Nanobody design against a pyridoxamine 5'-phosphate oxidase family protein

A phenylalanine on a strand of the target lies within reach of all three CDR loops of the starting binder, a 126-residue nanobody. The target is a pyridoxamine 5'-phosphate oxidase N-terminal domain-containing protein from Pseudomonadota. Every structure and binding outcome here is a computed prediction, not a measurement.

Target sequence: MPEAHMARVRELLAGHSTITLATVHEGHSWAAAVFYASDADLNLYFVSDLKTRHGRDLHHDARVTGAVNHDVSTWGEVIGLQIEGRAVVLEGEGRLNALDTYLKKFPDVQRLFDKPKDASERVIAERLQRAPFWRLTPSWLRLIDSTKGFGWKWETPLPL

Starting binder: QVQLVESGGGLVQAGDSLRLSCAASGRTKFITLMAWFRQAPGKEREFVAAINWLDGSTYYADSVRGRFTISKDNAKNTVNLRMNSLKSEDTAIYYCAAEALGIVPEEFRESDFNYWGQGTQVTVSS

Computed backbone of the complex, before any changes:
Amino acid sequence: MPEAHMARVRELLAGHSTITLATVHEGHSWAAAVFYASDADLNLYFVSDLKTRHGRDLHHDARVTGAVNHDVSTWGEVIGLQIEGRAVVLEGEGRLNALDTYLKKFPDVQRLFDKPKDASERVIAERLQRAPFWRLTPSWLRLIDSTKGFGWKWETPLPL
Amino acid sequence: QVQLVESGGGLVQAGDSLRLSCAASGRTKFITLMAWFRQAPGKEREFVAAINWLDGSTYYADSVRGRFTISKDNAKNTVNLRMNSLKSEDTAIYYCAAEALGIVPEEFRESDFNYWGQGTQVTVSS
């Protein structure tokens, strides 16, 4: 059963492109959506400027929660993931791994990064090469899947 | 590939209103940010307004705050710029721009945007 639920979580993360992060600083919460890519350990990698509100919040306090959902028209269609963890800026080999993972998820970005067609695309590729990458390391998750019944959920601390 | 097409430019009198639209087509699902820039004769292209496609947050240059409103229509993949209380200083070519690398920038510089439209002329006569 836990293996089946974890496989479902990995499928959901692979099939979705954005996560809404909730950050906190001095008792004030903030929400910001980012594109992400995940790895087998459920780390989430995203690209964001260091000086964004959520970036400054996370620099002060790395604790974060996040939700992965898409809009649905009925409660019986709700499938989503809630994650708690910590998010930090990556450097060195960690950043290179995050970039590689991100590019594998987004083939259009991968092509532009690897094979820019002209000077304009080379400038754009340079922007991505310098961009800050973050890793959200999960410590808790909740899977919600209404197709398995009203109010169905599965929760676990991470790592297993 | 994202293609951007602006429309709605024209000649108006000072004090009038005008609405610009920008239609995005192609591989639009990775768009993070859409923006308007403008370039007056003999000047550098400058930021006007932006909207975060993911959460709907809006941003304005000081010169247009309170007069211009940016909005989006997800169903049509369009962004609109409603320009009220137009001044002769608003005369420019207006460009639509999009960011589609998934990078969330802090500032809205020309270099932060991957795709550009051809521009639409707005002329405000005194």
């Amino acid at each position: 059963m836990p293996e089946a639920h974890m496989a479902r979580v990995r499928e959901l993360l692979a099939g979705h492109s954005t996560i809404t992060l909730a950050t906190v600083h001095e008792g004030h919460s903030w929400a910001a959506a980012v594109f992400y890519a995940s790895d087998a350990d459920l780390n989430l990698y995203f690209v964001s400027d260091l000086k964004t509100r959520h970036g400054r919040d996370l620099h002060h306090d790395a604790r974060v929660t996040g939700a992965v959902n898409h809009d649905v028209s009925t409660w019986g269609e709700v499938i989503g993931l809630q994650i708690e963890g910590r998010a930090v800026v990556l450097e060195g080999e960690g950043r290179l791994n995050a970039l590689d993972t991100y590019l594998k998820k987004f083939p259009d970005v991968q092509r532009l990064f690897d094979k820019p067609k002209d000077a304009s695309e080379r400038v754009i590729a340079e922007r991505l090469q310098r961009a800050p990458f973050w890793r959200l390391t999960p410590s808790w998750l909740r899977l919600i899947d209404s197709t398995k019944g009203f109010g169905w959920k599965w929760e676990t601390p991470l790592p297993l | 590939q994202v293609q951007l097409v602006e429309s709605g430019g024209g000649l108006v009198q000072a004090g009038d209103s005008l609405r610009l639209s920008c239609a995005a087509s192609g591989r639009t699902k990775f768009i993070t940010l859409m923006a308007w820039f403008r370039q007056a004769p003999g000047k550098e292209r400058e930021f006007v307004a932006a909207i975060n496609w993911l959460d709907g947050s809006t941003y304005y240059a000081d010169s247009v705050r309170g007069r211009f409103t940016i909005s989006k229509d997800n169903a049509k993949n369009t962004v609109n710029l409603r320009m009220n209380s137009l001044k002769s200083e608003d005369t420019a070519i207006y460009y639509c721009a999009a960011e589609a690398l998934g990078i969330v920038p802090e500032e809205f510089r020309e270099s932060d945007f991957n795709y550009w439209g051809q521009g639409t002329q707005v002329t405000v006569s005194s």

Numbering runs sequentially along each chain, not by an antibody scheme. Each design is made from the template, meaning the best binder so far.

In this model, L54I in CDR2 appears to leave the binder worse at binding the target. The leucine rests on target strand residues T18, A33, V34 and F35. The isoleucine design cannot be placed reliably, perhaps because branching near the backbone suits this surface poorly.

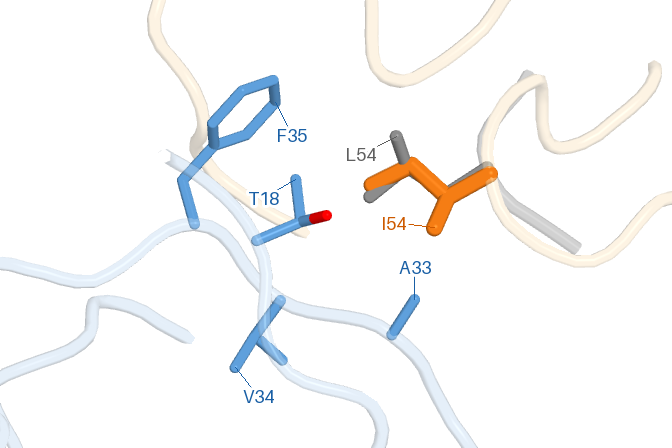
L54I by target T18, A33, V34 and F35, with the old side chain gray, the new one orange and target residues blue. Throughout, dashed lines are the polar contacts of just the one model drawn; the description keeps to bonds found in a majority of the models.

With G102A in CDR3, the predicted hold on the target loosens sharply. The glycine only grazes target F35, V47 and Y102, yet adding a methyl group leaves no dependable pose. The loop may need glycine's small size or its backbone freedom.

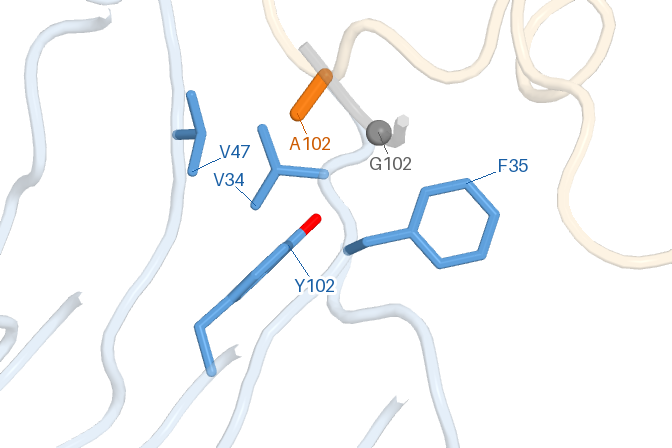
G102A laid onto the template's pose, with target V34, F35, V47 and Y102.

The likely effect of R27K/G102K is that modelled binding gets much weaker. In the template, R27 of CDR1 forms a salt bridge with target D108. Lysine keeps that charge, so the bulk added at binder position 102 is the likelier reason the pose becomes uncertain, although R27K is not tested alone.

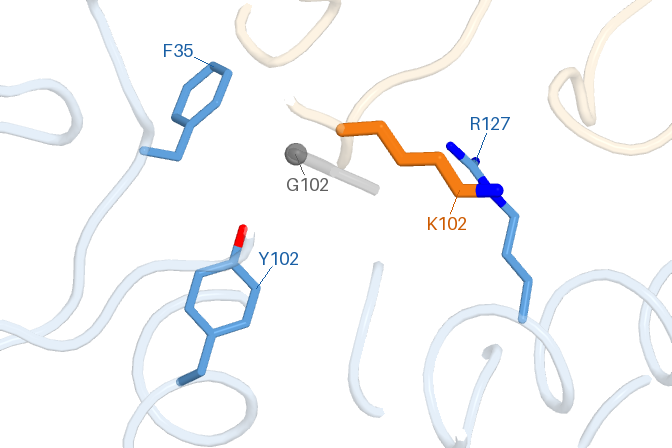
G102K laid onto the template's pose, with target F35, Y102 and R127.

The P105M change in CDR3 seems to help predicted binding, and this design becomes the template. Both residues merely brush target D49, T52 and R127, but the loop's other contacts shift. Binder L101 reaches target L112, binder V104 gains a backbone hydrogen bond with target V47, and binder E106 trades its bond to target D49 for one to the R53 backbone. Binder E99 loses its salt bridge with target R127. Removing the rigid proline may let the loop settle better.

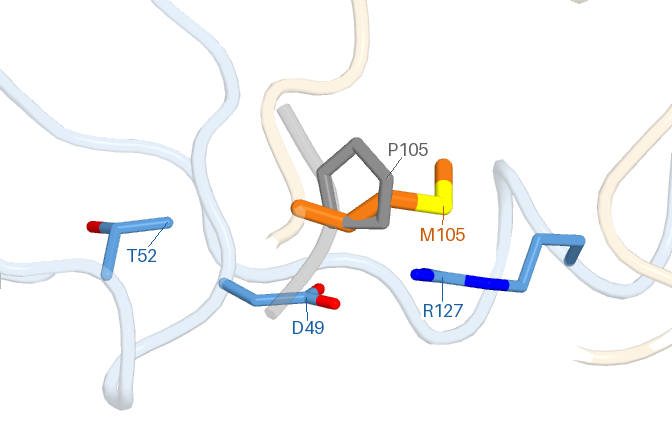
P105M by target D49, T52 and R127.

In this model, L54I/D55E appears to leave the binder far worse at binding. Binder D55 has only slight contact with target A33, beside the strand patch that binder L54 covers, and the new design finds no reliable placement. L54I is already unfavorable alone, and the longer acid may add to the problem.

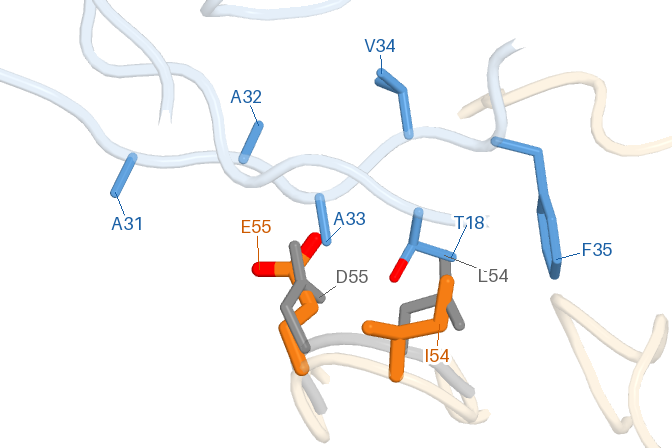
L54I/D55E by target T18 and A31 to F35.

With E106D in CDR3, the computed hold loosens greatly. The glutamate lies against target T52 and hydrogen bonds to the R53 backbone. Aspartate has the same charge but is a carbon shorter, so lost reach may explain why no clear pose emerges.

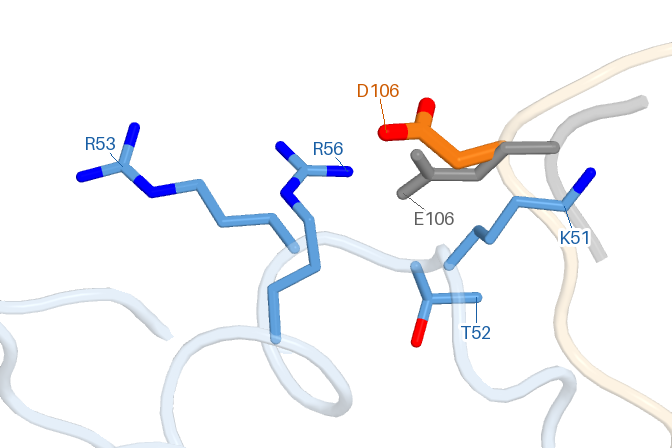
E106D by target K51, T52, R53 and R56.

The likely effect of I103L/E106D is much weaker predicted binding. I103 of CDR3 sits among target V47, R127, L128 and A131, a largely nonpolar pocket. The new pose is too uncertain to read, and E106D alone could account for the result.

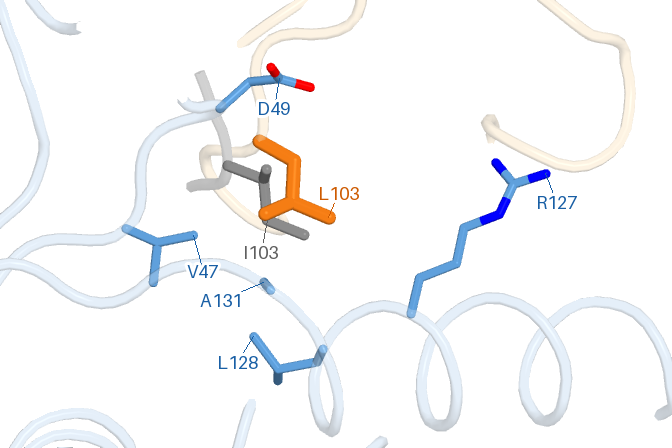
I103L by target V47, D49, R127, L128 and A131.

The I103L change alone seems to hurt predicted binding badly. The binder again has no trustworthy placement. Leucine matches isoleucine in size and hydrophobicity, which suggests that in this template the pocket is sensitive to shape.

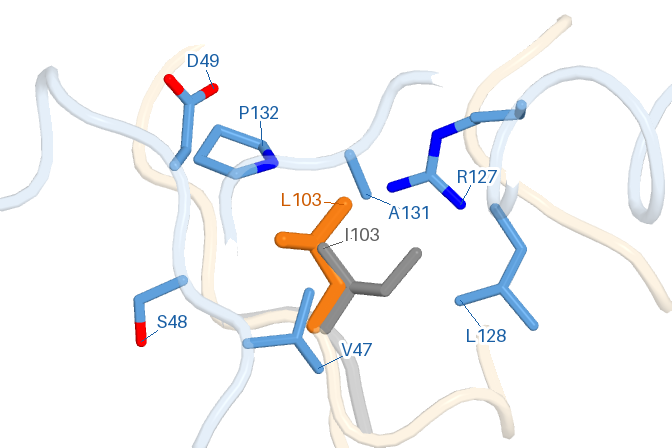
I103L by target V47, S48, D49, R127, L128, A131 and P132.

In this model, M105G/N114L in CDR3 appears to leave the binder much worse at binding. Binder M105 has little direct contact, while binder N114 leans on target I124. Glycine may make the loop too flexible, or leucine may fit poorly, but there is no firm pose to tell these apart.

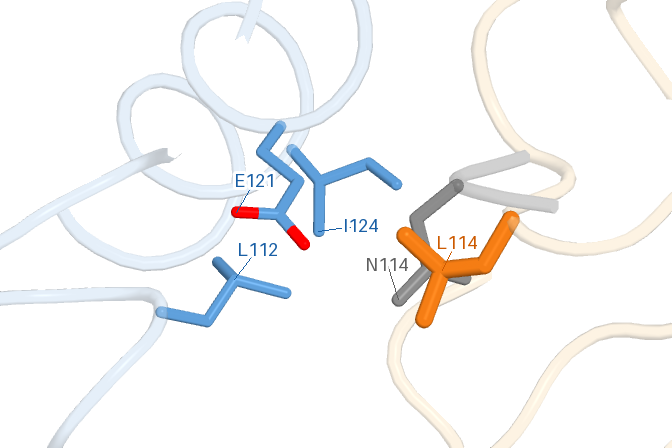
N114L by target L112, E121 and I124.

With F113Y in CDR3, the expected hold loosens severely. The phenylalanine only skims target I124, and the tyrosine design cannot be placed with confidence. The contacts do not explain why a hydroxyl costs so much.

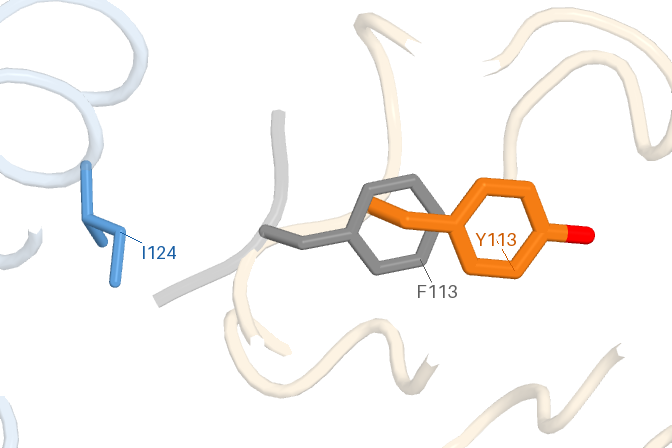
F113Y by target I124.

The likely effect of N114Y is that modelled binding gets neither stronger nor weaker. Tyrosine keeps the contact with target I124 and adds packing and a hydrogen bond with target E121. That bond may do little more than replace bonds to water, and the template keeps its asparagine.

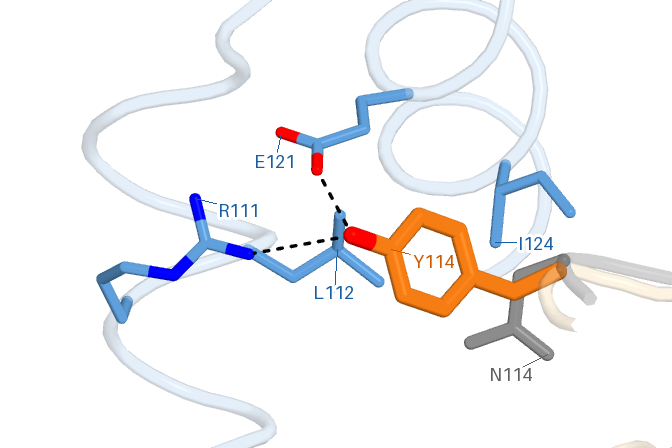
N114Y by target R111, L112, E121 and I124.

The T32R change in CDR1 seems to do great harm to predicted binding. Threonine sits against target F35, and arginine yields no settled pose. A long, charged side chain probably has no room beside this ring, where the binder's loops converge.

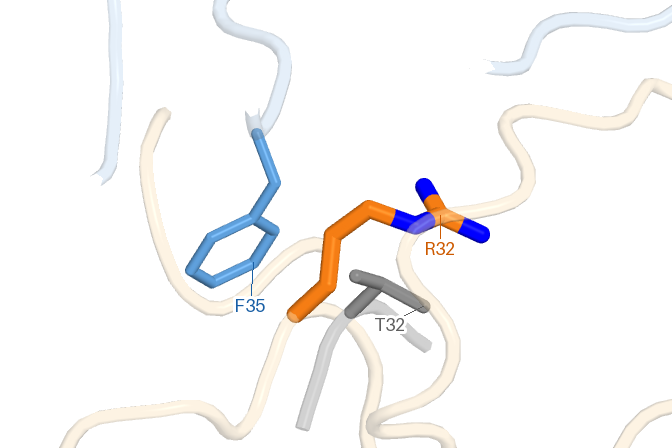
T32R by target F35.

In this model, W53M/V104S appears to leave the binder better at binding, and both changes enter the template. Position 53 of CDR2 makes no lasting target contact with either residue. In CDR3, serine keeps valine's backbone hydrogen bonds with target V47 and D49, gives up packing on target V34 and H54, and adds a hydrogen bond to target S48. A small polar group plausibly suits this target loop, though neither change is isolated.

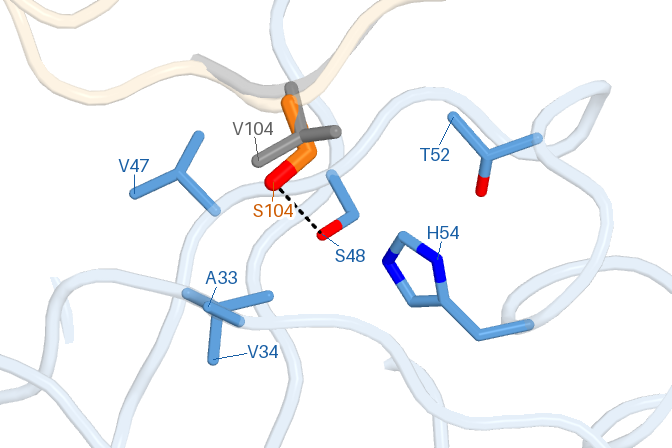
V104S by target A33, V34, V47, S48, T52 and H54.

With L101I in CDR3, the predicted hold is essentially unchanged. Both residues bond through the backbone to target Y102 and lie against target V109, L112 and I124, and isoleucine also reaches target L128. This nonpolar patch seems to accept either shape, and the template keeps leucine.

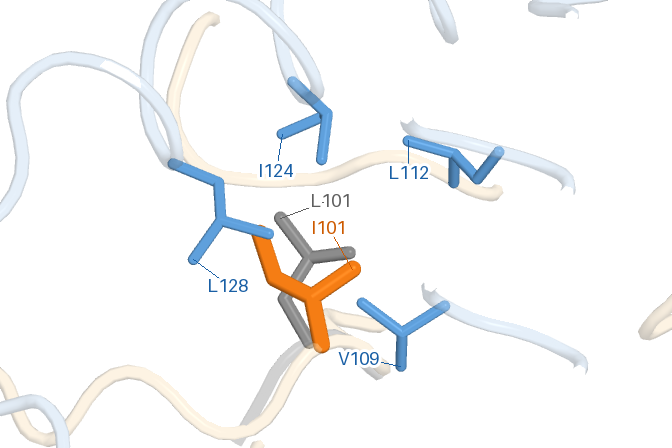
L101I by target V109, L112, I124 and L128.

The likely effect of A100V/I103L in CDR3 is stronger computed binding, and the pair is carried forward. Alanine hardly meets target V109, whereas valine packs against target I124. Leucine keeps target V47, R127 and L128 but not A131. Elsewhere, binder K29, F30 and L54 gain contacts with target S17, V109 and V34 respectively. Binder R27 stops packing against target D108, and binder L101 lets go of target Y102 and I124. Since I103L alone is very unfavorable in an earlier template, its fit apparently depends on its neighbors, perhaps binder V100 or S104.

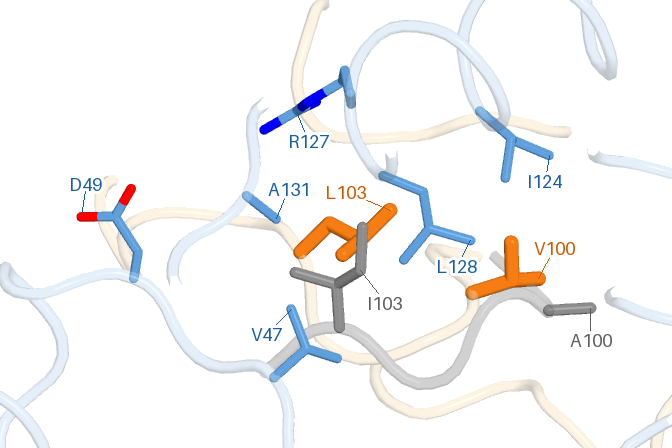
A100V/I103L by target V47, D49, I124, R127, L128 and A131.

The L103I/S111N pair in CDR3 seems to hurt modelled binding heavily. Isoleucine regains target A131, and asparagine keeps serine's backbone hydrogen bond to target R127. Binder E106 loses its bond to the backbone of target R53, but these small differences do not explain so large a drop.

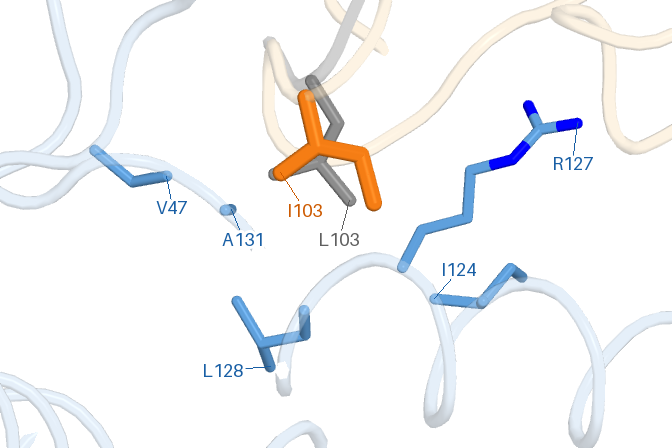
L103I by target V47, I124, R127, L128 and A131.

In this model, M105S appears to make the binder better at binding, giving a new template. Methionine by now rests on target D49 and K51, and serine does the same. A small hydroxyl side chain may suit these charged neighbors better than a greasy one. The bond from binder E106 to target R53 disappears here too, so it does not look essential.

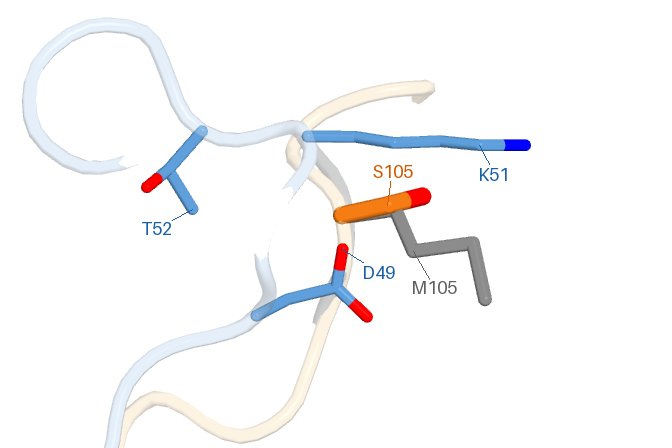
M105S by target D49, K51 and T52.

With S105G/N114L, the predicted hold loosens. Glycine keeps only faint contact with target D49, K51 and T52. Leucine covers target V123 and I124 but lacks the asparagine's backbone hydrogen bond to target S120. Binder R27 and E107 gain salt bridges with target E121 and K51 respectively, and the bond to target R53 returns, yet binder L103 comes away from target V47 and R127. The lost packing may outweigh the polar gains, and the two changes are never tested apart.

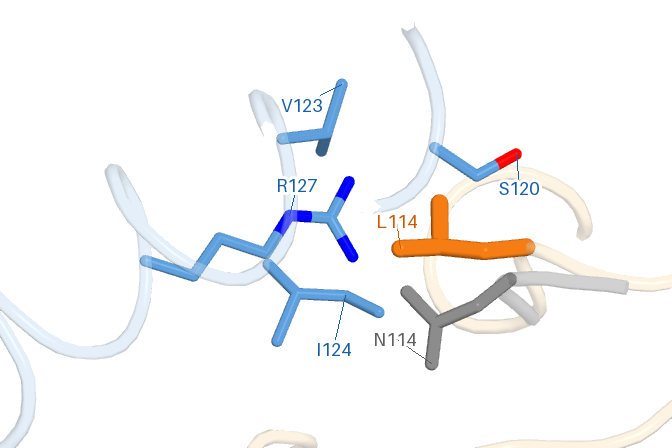
N114L by target S120, V123, I124 and R127.

The best design overall carries W53M/A100V/I103L/V104S/P105S. It is predicted to bind far better than the starting nanobody, and its interface is modelled with confidence.

Final binder: QVQLVESGGGLVQAGDSLRLSCAASGRTKFITLMAWFRQAPGKEREFVAAINMLDGSTYYADSVRGRFTISKDNAKNTVNLRMNSLKSEDTAIYYCAAEVLGLSSEEFRESDFNYWGQGTQVTVSS

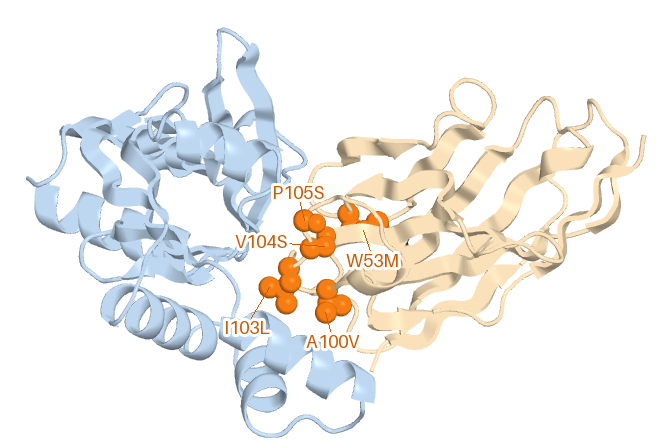
The final complex, with the target pale blue, the binder pale orange and side chains that differ from the start as orange spheres.

The predictions favor a binder that brings closely fitted nonpolar side chains to the target's strands and helices. Binder F30 covers target F35, F106 and V109, and binder L54, better as leucine than isoleucine, covers target T18 and A33 to F35. In CDR3, V100 meets target I124, position 101 takes leucine or isoleucine near target V109, and position 103 needs a branched hydrophobic residue against target V47, R127 and L128, with the preferred shape apparently set by the surrounding loop.

Along the target loop from S48 to T52, the predictions favor small polar residues, with serine at binder position 105 and probably 104, followed by glutamate rather than aspartate at 106. Binder S111 and N114 add backbone hydrogen bonds to target R127 and S120. In the binder, the models argue against enlarging G102, against arginine at 32 or tyrosine at 113, and against pairing glycine at 105 with leucine at 114. Extra hydrogen bonds or salt bridges do not by themselves ensure better predicted binding.